Designing a nanobody against the ascorbate-specific PTS system EIIA component

The target was the ascorbate-specific PTS system EIIA component from unclassified Bacillota: MLLNEMLSKNHIQVNVEAKDWEKAIDLGGEILLKEKLIELSYIEAVKKTKREIGPYIVIAPGIALSHARPENGVNKTSMSLIQLKNPVKFGHEENDPVKLIFTLATTDNKSHLESLRQLMGVMTESSDMDILFTTKDVDKIVEVINKHS

The starting nanobody, numbered sequentially along its chain: QVQLVESGGGLVQAGGSLRLSCAASRRSSGTNVMAWFRQAPGKEREFVAKIFWSLGSTTYGDSVKGRFTISRDKGKNTVYLQMDSLKPEDTAVYYCAAGGLLGNLRKPESYKYWGQGTQVTVSS

The predicted pose of the binder on its target:
Amino acid sequence: MLLNEMLSKNHIQVNVEAKDWEKAIDLGGEILLKEKLIELSYIEAVKKTKREIGPYIVIAPGIALSHARPENGVNKTSMSLIQLKNPVKFGHEENDPVKLIFTLATTDNKSHLESLRQLMGVMTESSDMDILFTTKDVDKIVEVINKHS
Amino acid sequence: QVQLVESGGGLVQAGGSLRLSCAASRRSSGTNVMAWFRQAPGKEREFVAKIFWSLGSTTYGDSVKGRFTISRDKGKNTVYLQMDSLKPEDTAVYYCAAGGLLGNLRKPESYKYWGQGTQVTVSS
Repeated sequence: MLLNEMLSKNHIQVNVEAKDWEKAIDLGGEILLKEKLIELSYIEAVKKTKREIGPYIVIAPGIALSHARPENGVNKTSMSLIQLKNPVKFGHEENDPVKLIFTLATTDNKSHLESLRQLMGVMTESSDMDILFTTKDVDKIVEVINKHS
Repeated sequence: QVQLVESGGGLVQAGGSLRLSCAASRRSSGTNVMAWFRQAPGKEREFVAKIFWSLGSTTYGDSVKGRFTISRDKGKNTVYLQMDSLKPEDTAVYYCAAGGLLGNLRKPESYKYWGQGTQVTVSS
């Protein structure tokens, strides 16, 4: 499944306000939840795991990948992206604060690994990442996603 | 190709201050994080500080935390290292480096581009 098929324009929001990491996870997950692509239990599983074992989802400077196991409530392979107005601390010693939250829901391990591979492709392009961190224009984000799809 | 050029090194007395600059020729792939490393004679390169270019968030090595400050000027494609309360143990060649978002960013192996270095000597 291509990155631009998982992460459509209506799953991308910029300049999003969240007061803390819990609200940030909620807002990213709600984009998928409102379309019934995931269940509420999926969002709650991400938060529970972070509380229990720490900020495992903060995968690079400024970037969180909100994800859990499919059995926690994935209905369809999907992704959302929110860009926070103000970065938020998740408690990661190296990668805090977070400004970009990808919410990734996959139905199987093969889809999960392919989705990660495609995201890593985006994250290696410095100018593309500058766009994702700073733009207020969702169409510019869509252009970056299409370039990497 | 990104070229990194350090400047501002020199001789300073213990307790003194220096400011290093690193000018990057351009932004390209692998320049999301800028860092300073240092190498004393006969030792491995030691992580000093890094800055995430987009957000300006910073991380410091334990031996310099509280004394050194990394910063950047996006308009000049330049990163700085303000070194205060210098000690003889800070004597080293200081290297500017640029790398991507992935990997262990405290390790030299994660950085694609390197400057030629600038000497800092702290006299007792």

All structures and binding effects were computed, not measured.

The first mutant changed the binder's asparagine 32 to histidine in CDR1 and phenylalanine 52 to leucine in CDR2. Asn32 had hydrogen-bonded to the target's Ser126, and Phe52 had rested on its Pro61 and Phe133. Predicted binding went down. His32 touched Ser126 and Met129 without hydrogen bonding, and Leu52 reached only Pro61. Nearby hydrogen bonds also disappeared, so a disturbed CDR1 may have contributed.

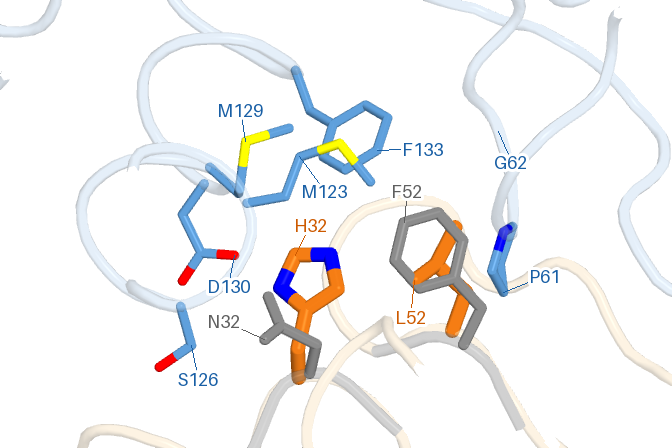
Asparagine 32 to histidine and phenylalanine 52 to leucine near the target's Pro61, Ser126 and Phe133, with old side chains gray, new ones orange and target residues blue. The close-ups each come from a single predicted structure, whose polar contacts are dashed; the description keeps to bonds found in a majority of the models.

Next came asparagine 32 to aspartate with leucine 55 to glycine, a CDR2 position that had leaned on the target's Lys99 and Phe133. Predicted affinity turned out far lower. No reliable placement emerged. Glycine removed a greasy side chain and aspartate brought charge to an acidic patch, and either could have hurt.

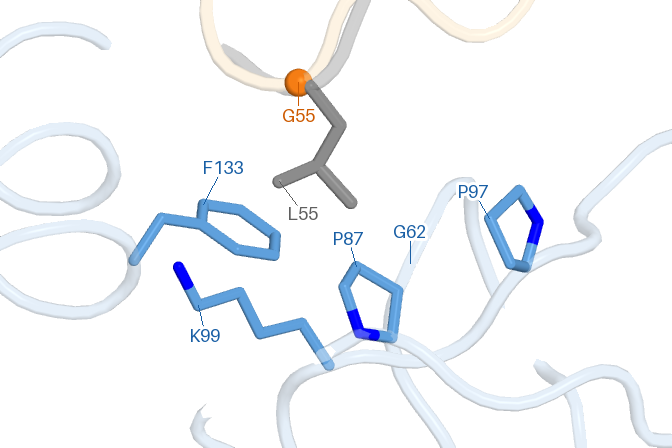
Leucine 55 to glycine, overlaid on the earlier pose, near the target's Lys99 and Phe133.

Arginine 27 to lysine altered a CDR1 residue that had formed a salt bridge with the target's Asp130. Modelled binding dropped sharply. Lys27 found no stable partner, and the binder's Ser28 and Ser29 lost their hydrogen bonds. Positive charge alone apparently could not replace arginine's longer reach and broad guanidinium group.

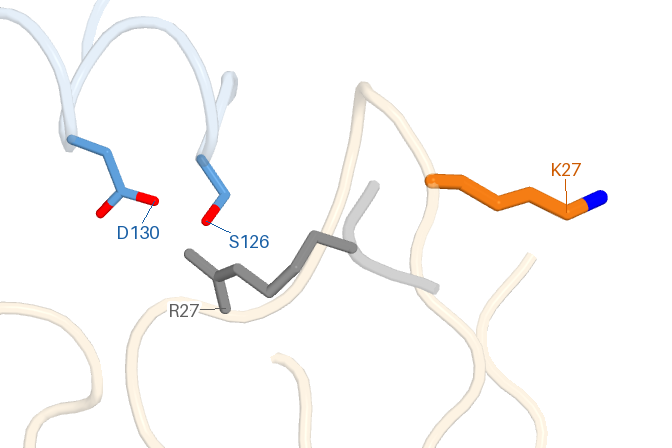
Arginine 27 to lysine beside the target's Ser126 and Asp130.

Serine 29 to arginine was paired with phenylalanine 52 to leucine. Ser29 had hydrogen-bonded to the backbone of the target's Thr124, while Phe52 had covered Pro61 and Phe133. The nanobody became a tighter predicted binder, and this mutant became the running best. Arg29 made no lasting contact, but Leu52 kept both partners this time. The binder's Ser57 gained the target's Pro97, and its Thr59 bonded to the backbone of Glu94. Other bonds were lost, so the contacts did not clearly explain the gain.

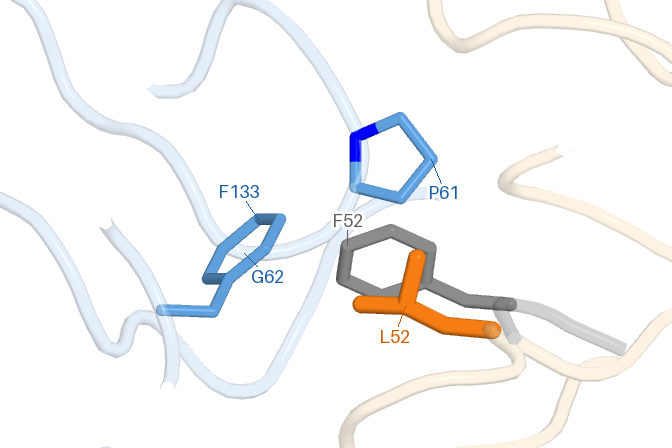
Phenylalanine 52 to leucine near the target's Pro61 and Phe133.

The following mutant combined serine 28 to glycine, asparagine 32 to isoleucine, leucine 55 to isoleucine and, in CDR3, asparagine 104 to serine. Ser28 and Asn104 had lacked stable contacts, Asn32 had bonded to the target's Ser126, and Leu55 had touched Lys99 and Phe133. The result was predicted to be superior to the running best, and all four changes were kept.

The pose shifted. Gly28 bonded through its backbone to the target's Ser126, Ile32 settled on Pro61, Ile55 added Pro87, and Ser104 hydrogen-bonded to Glu94. The binder's Gly30 also gained a backbone-to-backbone bond with the target's Thr124. A better-seated CDR1 was a plausible reason, though this mutant could not separate the contributions.

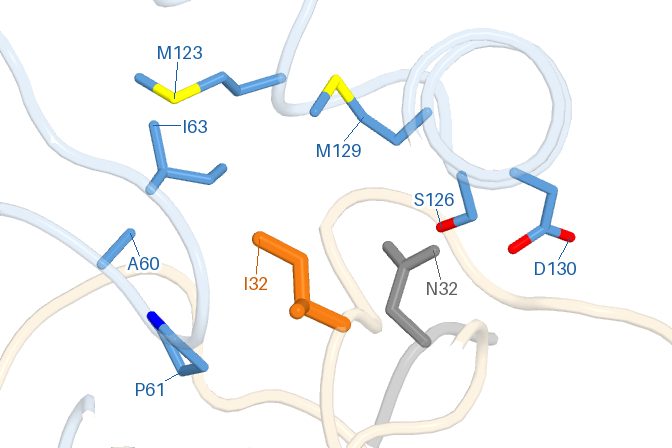
Asparagine 32 to isoleucine among the target's Pro61, Ser126 and Met129.

Arginine 27 to glutamine replaced a side chain that now lay against the target's Ser126 as well as pairing with Asp130. Computed binding was far down on the running best. Gln27 held neither partner, the pose moved, and the binder's Gly30 lost its bond to Thr124. Together with the lysine result, this suggested that arginine's shape and charge anchored the loop.

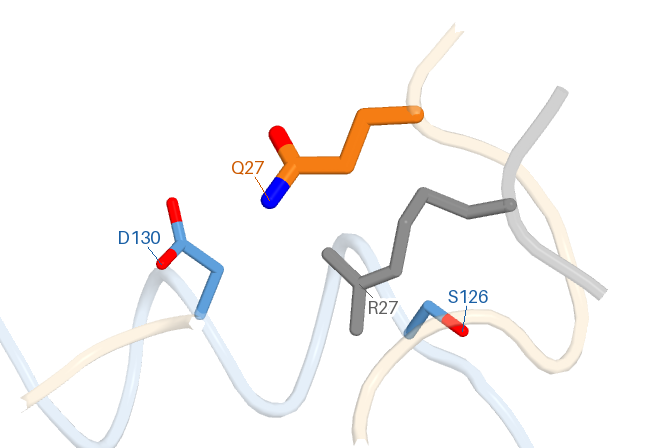
Arginine 27 to glutamine beside the target's Ser126 and Asp130.

Glycine 30 to alanine came with leucine 102 to arginine in CDR3. Gly30's backbone had bonded to the target's Thr124 and Ser126, and Leu102 had grazed Met120. Affinity was predicted to be much lower. Ala30 kept only the Ser126 bond, while Arg102 merely brushed Met120 and Thr124. A methyl group may have restricted the loop, or a charge may have sat poorly beside methionine.

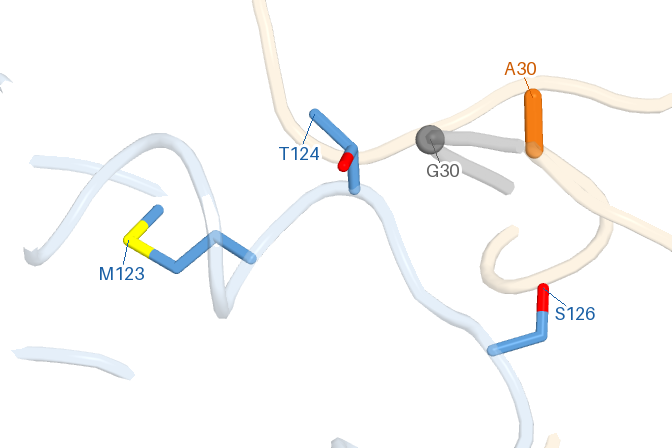
Glycine 30 to alanine near the target's Met123, Thr124 and Ser126.

Another mutant carried arginine 29 to phenylalanine, threonine 31 to serine, glycine 100 to serine and leucine 101 to isoleucine. In the running best, Arg29 bonded to the target's Thr124 and Glu125, and Thr31 to Ser126. In CDR3, Gly100 skimmed Pro61, while Leu101 lay on Met120, Met123 and Thr124. Binding fell steeply in the model. In a shifted pose, Phe29 had no stable partner, both serines made only glancing contact, and Ile101 moved toward the target's Ala60, Pro61 and Ile63. The binder's Arg27 also lost its salt bridge, so weakened CDR1 anchoring was a likely factor.

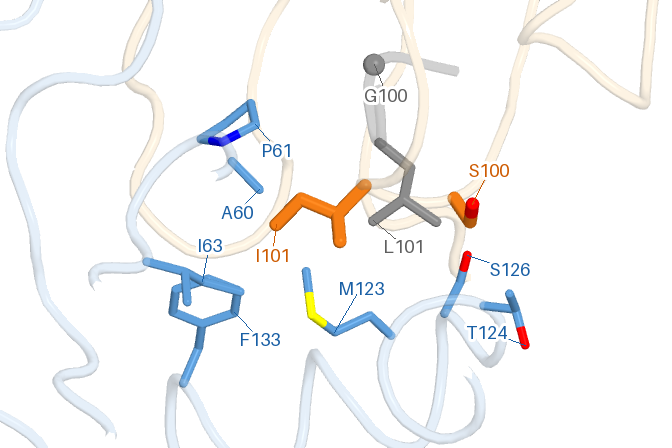
Leucine 101 to isoleucine and glycine 100 to serine near the target's Pro61, Ile63 and Met123.

Serine 104 to asparagine restored the starting residue where serine had hydrogen-bonded to the target's Glu94. With it, the nanobody became a weaker predicted binder. Asn104 again found no steady partner, and some CDR1 contacts slipped. This isolated one of the four earlier changes and suggested that serine's short hydroxyl side chain was better placed to meet the carboxylate.

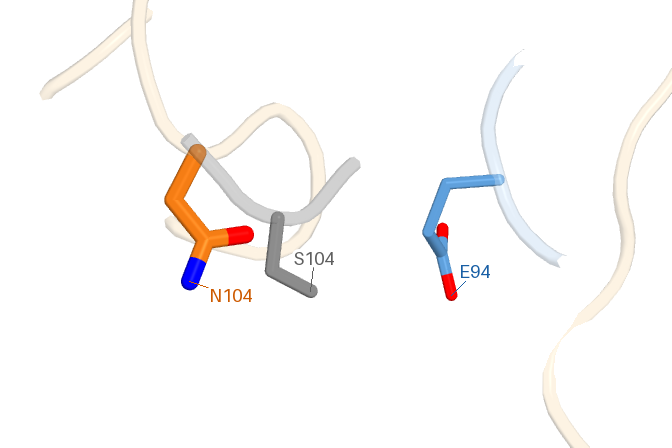
Serine 104 to asparagine beside the target's Glu94.

Arginine 106 to proline changed a CDR3 residue in light contact with the target's Glu94. The mutant was predicted to be far inferior to the running best. Pro106 sat against Glu94, but the binder's Gly30 lost its bonds to Thr124 and Ser126. Losing a positive charge near glutamate, or stiffening the loop, may have unsettled the wider interface.

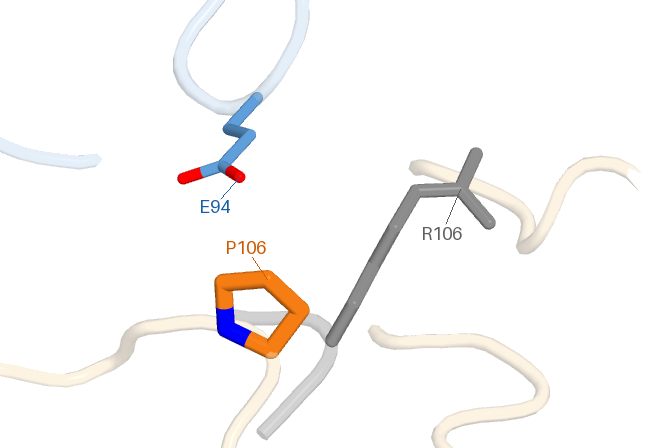
Arginine 106 to proline beside the target's Glu94.

Leucine 52 to arginine, glycine 100 to glutamate, leucine 101 to phenylalanine and serine 104 to threonine arrived together. The first two positions had touched the target's Pro61, Leu101 had covered Met120, Met123 and Thr124, and Ser104 had bonded to Glu94. Predicted binding went far down. The complex could not be modelled with confidence. New charges and bulk probably suited this nonpolar surface poorly, though no single change could be blamed.

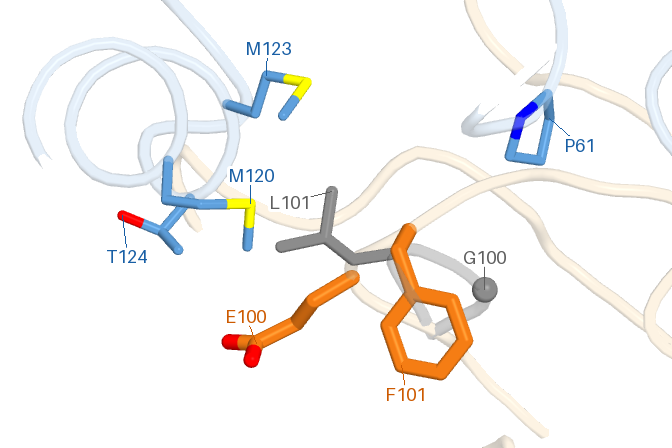
Leucine 101 to phenylalanine and glycine 100 to glutamate, overlaid on the earlier pose, near the target's Pro61, Met120 and Met123.

Glycine 30 to serine and arginine 106 to tryptophan revisited the backbone link to the target's Thr124 and Ser126 and the light contact with Glu94. Computed affinity came out much lower. Trp106 leaned on Glu94, but Ser30 had no lasting hold on the target. As with alanine, a side chain at position 30 may have hindered the loop's close approach, although neither was tested alone.

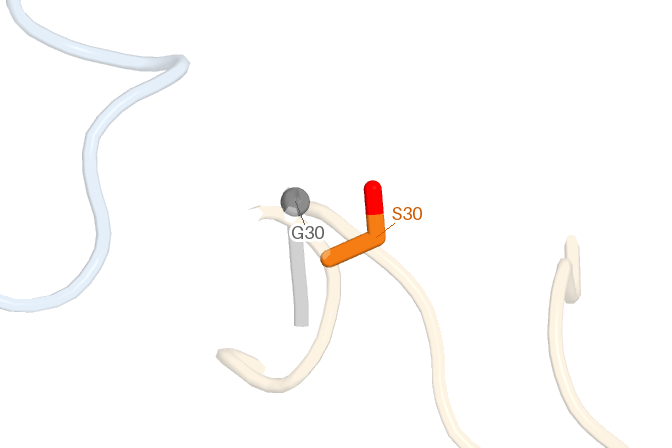
Glycine 30 to serine, with the old binder overlaid on the new pose and no target residue near enough to draw.

The next set was glycine 28 to lysine, tryptophan 53 to histidine, serine 54 to tryptophan and arginine 106 to tyrosine. Gly28 had bonded to the target's Ser126, and Arg106 had brushed Glu94. In CDR2, Trp53 had grazed Asp130, while Ser54 had hydrogen-bonded to it and nestled against Phe133. Modelled binding dropped heavily. No dependable pose was found. Crowding a snug serine site with tryptophan was one possible cause among several.

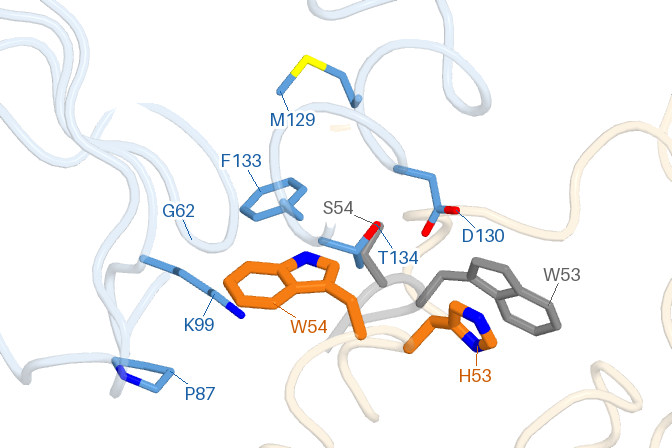
Serine 54 to tryptophan and tryptophan 53 to histidine near the target's Asp130 and Phe133.

Serine 54 to asparagine and glycine 100 to isoleucine enlarged the residues beside the target's Asp130 and Pro61, respectively. The nanobody became a much weaker predicted binder. Its placement was again uncertain, leaving no contacts to interpret, but one or both sites may have lacked room.

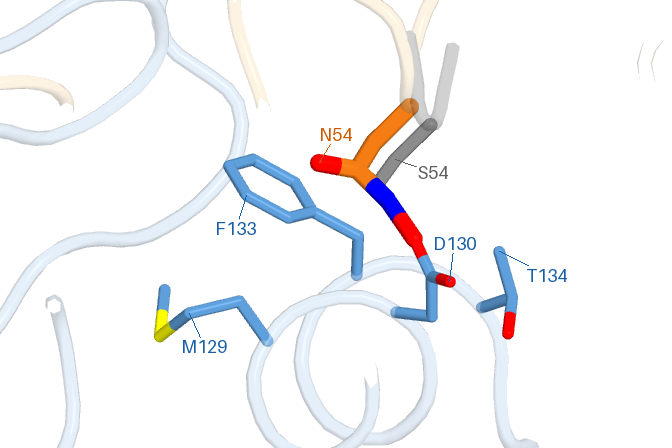
Serine 54 to asparagine near the target's Met129, Asp130 and Phe133.

Leucine 105 to asparagine changed a CDR3 residue that had rested on the target's Pro61 and Glu94 and bonded to Glu94 through its backbone. The mutant was predicted to be superior to the running best and took its place. Asn105 kept the backbone bond and added a hydrogen bond to the target's Asn95. Beside this polar loop, a well-placed amide was apparently worth more than leucine's greasy contact.

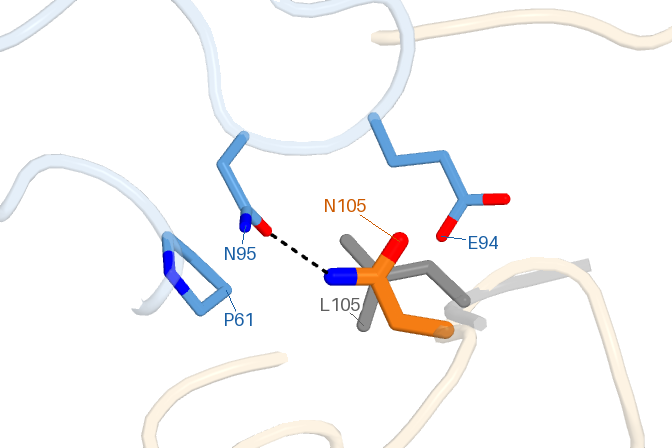
Leucine 105 to asparagine near the target's Pro61, Glu94 and Asn95.

Arginine 29 to serine and isoleucine 55 to leucine restored two starting residues. Arg29 had formed a salt bridge with the target's Glu125, and Ile55 had touched Lys99 and Phe133. Predicted binding was far down on the running best. Leu55 kept the same partners, while Ser29 bonded to the backbone of Thr124 instead, and other CDR1 contacts loosened. The lost salt bridge seemed the likelier cause, though it was not isolated.

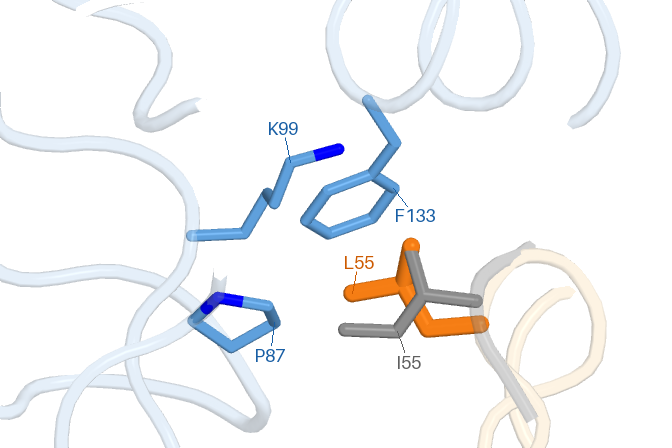
Isoleucine 55 to leucine near the target's Pro87, Lys99 and Phe133.

Leucine 101 to valine accompanied asparagine 105 to lysine. Leu101 had lain on the target's Met123 and Thr124, and Asn105 had bonded to Glu94 and Asn95. Affinity turned out far lower in the prediction. Val101 kept Met123 but traded Thr124 for Ala60 and Ile63, much as isoleucine had moved, hinting that branching near the backbone altered the fit. Lys105 lay on Pro61 with neither of asparagine's bonds.

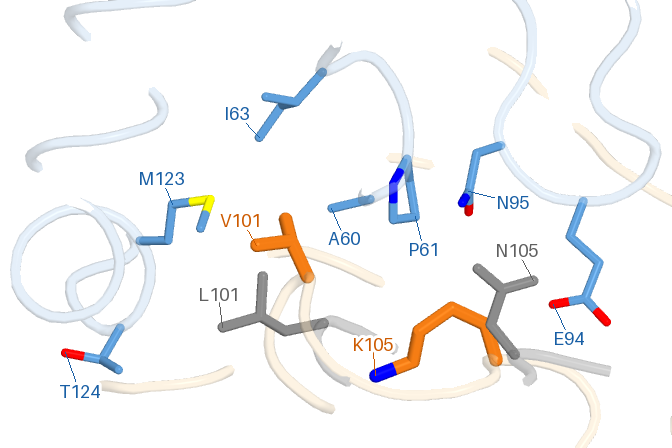
Leucine 101 to valine and asparagine 105 to lysine near the target's Pro61, Asn95 and Met123.

Glycine 28 to threonine, serine 57 to tyrosine, asparagine 105 to valine and arginine 106 to lysine were also combined. The old residues had engaged the target's Ser126, Pro97, Glu94 with Asn95, and Glu94, respectively. Modelled binding fell sharply. Thr28 kept its backbone bond, Tyr57 added Pro87 and Lys99, and Lys106 formed a salt bridge with Glu93. However, Val105 could not bond to Asn95, and the binder's Gly30 and Thr31 lost their backbone bonds to Ser126. Those losses presumably outweighed the added contacts.

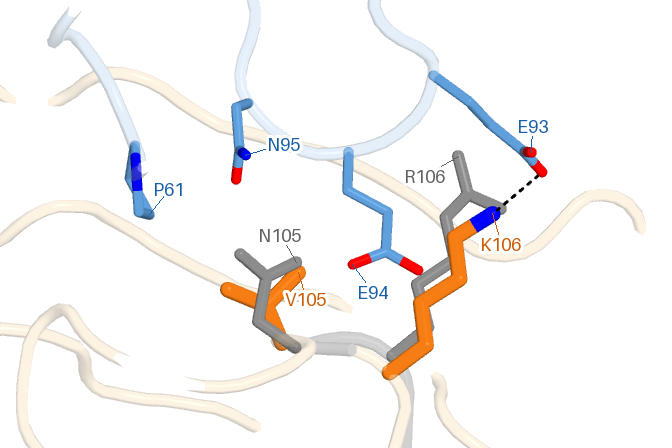
Asparagine 105 to valine and arginine 106 to lysine near the target's Glu93, Glu94 and Asn95.

The best design overall carried Gly28, Arg29, Ile32, Leu52, Ile55, Ser104 and Asn105. It had a confidently modelled interface and was predicted to bind far better than the start.

Its sequence was: QVQLVESGGGLVQAGGSLRLSCAASRRGRGTIVMAWFRQAPGKEREFVAKILWSIGSTTYGDSVKGRFTISRDKGKNTVYLQMDSLKPEDTAVYYCAAGGLLGSNRKPESYKYWGQGTQVTVSS

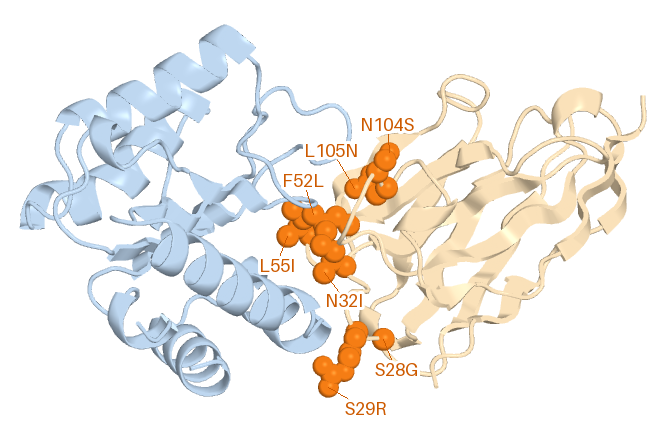
The final complex, with the target pale blue, the binder pale orange and side chains that differ from the start as orange spheres.

For this target, the predictions favored a CDR1 held closely against Thr124 through Asp130. The binder's Arg27 paired with Asp130 and Arg29 with Glu125, while Gly28, Gly30 and Thr31 supplied backbone hydrogen bonds to Ser126, with Gly30 also reaching Thr124. Neither lysine nor glutamine could stand in for Arg27.

On the target's nonpolar surface, the favored designs used medium-sized aliphatic side chains: the binder's Ile32, Val33 and Leu52 on Pro61, Leu52 and Ile55 on Phe133, and Leu101 and Leu102 on Met123 and Met120. Small polar residues suited the polar sites, with the binder's Ser54 meeting Asp130, Ser104 meeting Glu94 and Asn105 meeting Asn95. Single changes supported the choices at 27, 104 and 105 most directly.

The predictions argued against proline at binder position 106. More tentatively, since these changes came in combinations, they disfavored side chains at 30 or 100, bulk at 54, charges on the nonpolar surface, and extra contacts gained at the expense of the CDR1 hydrogen bonds.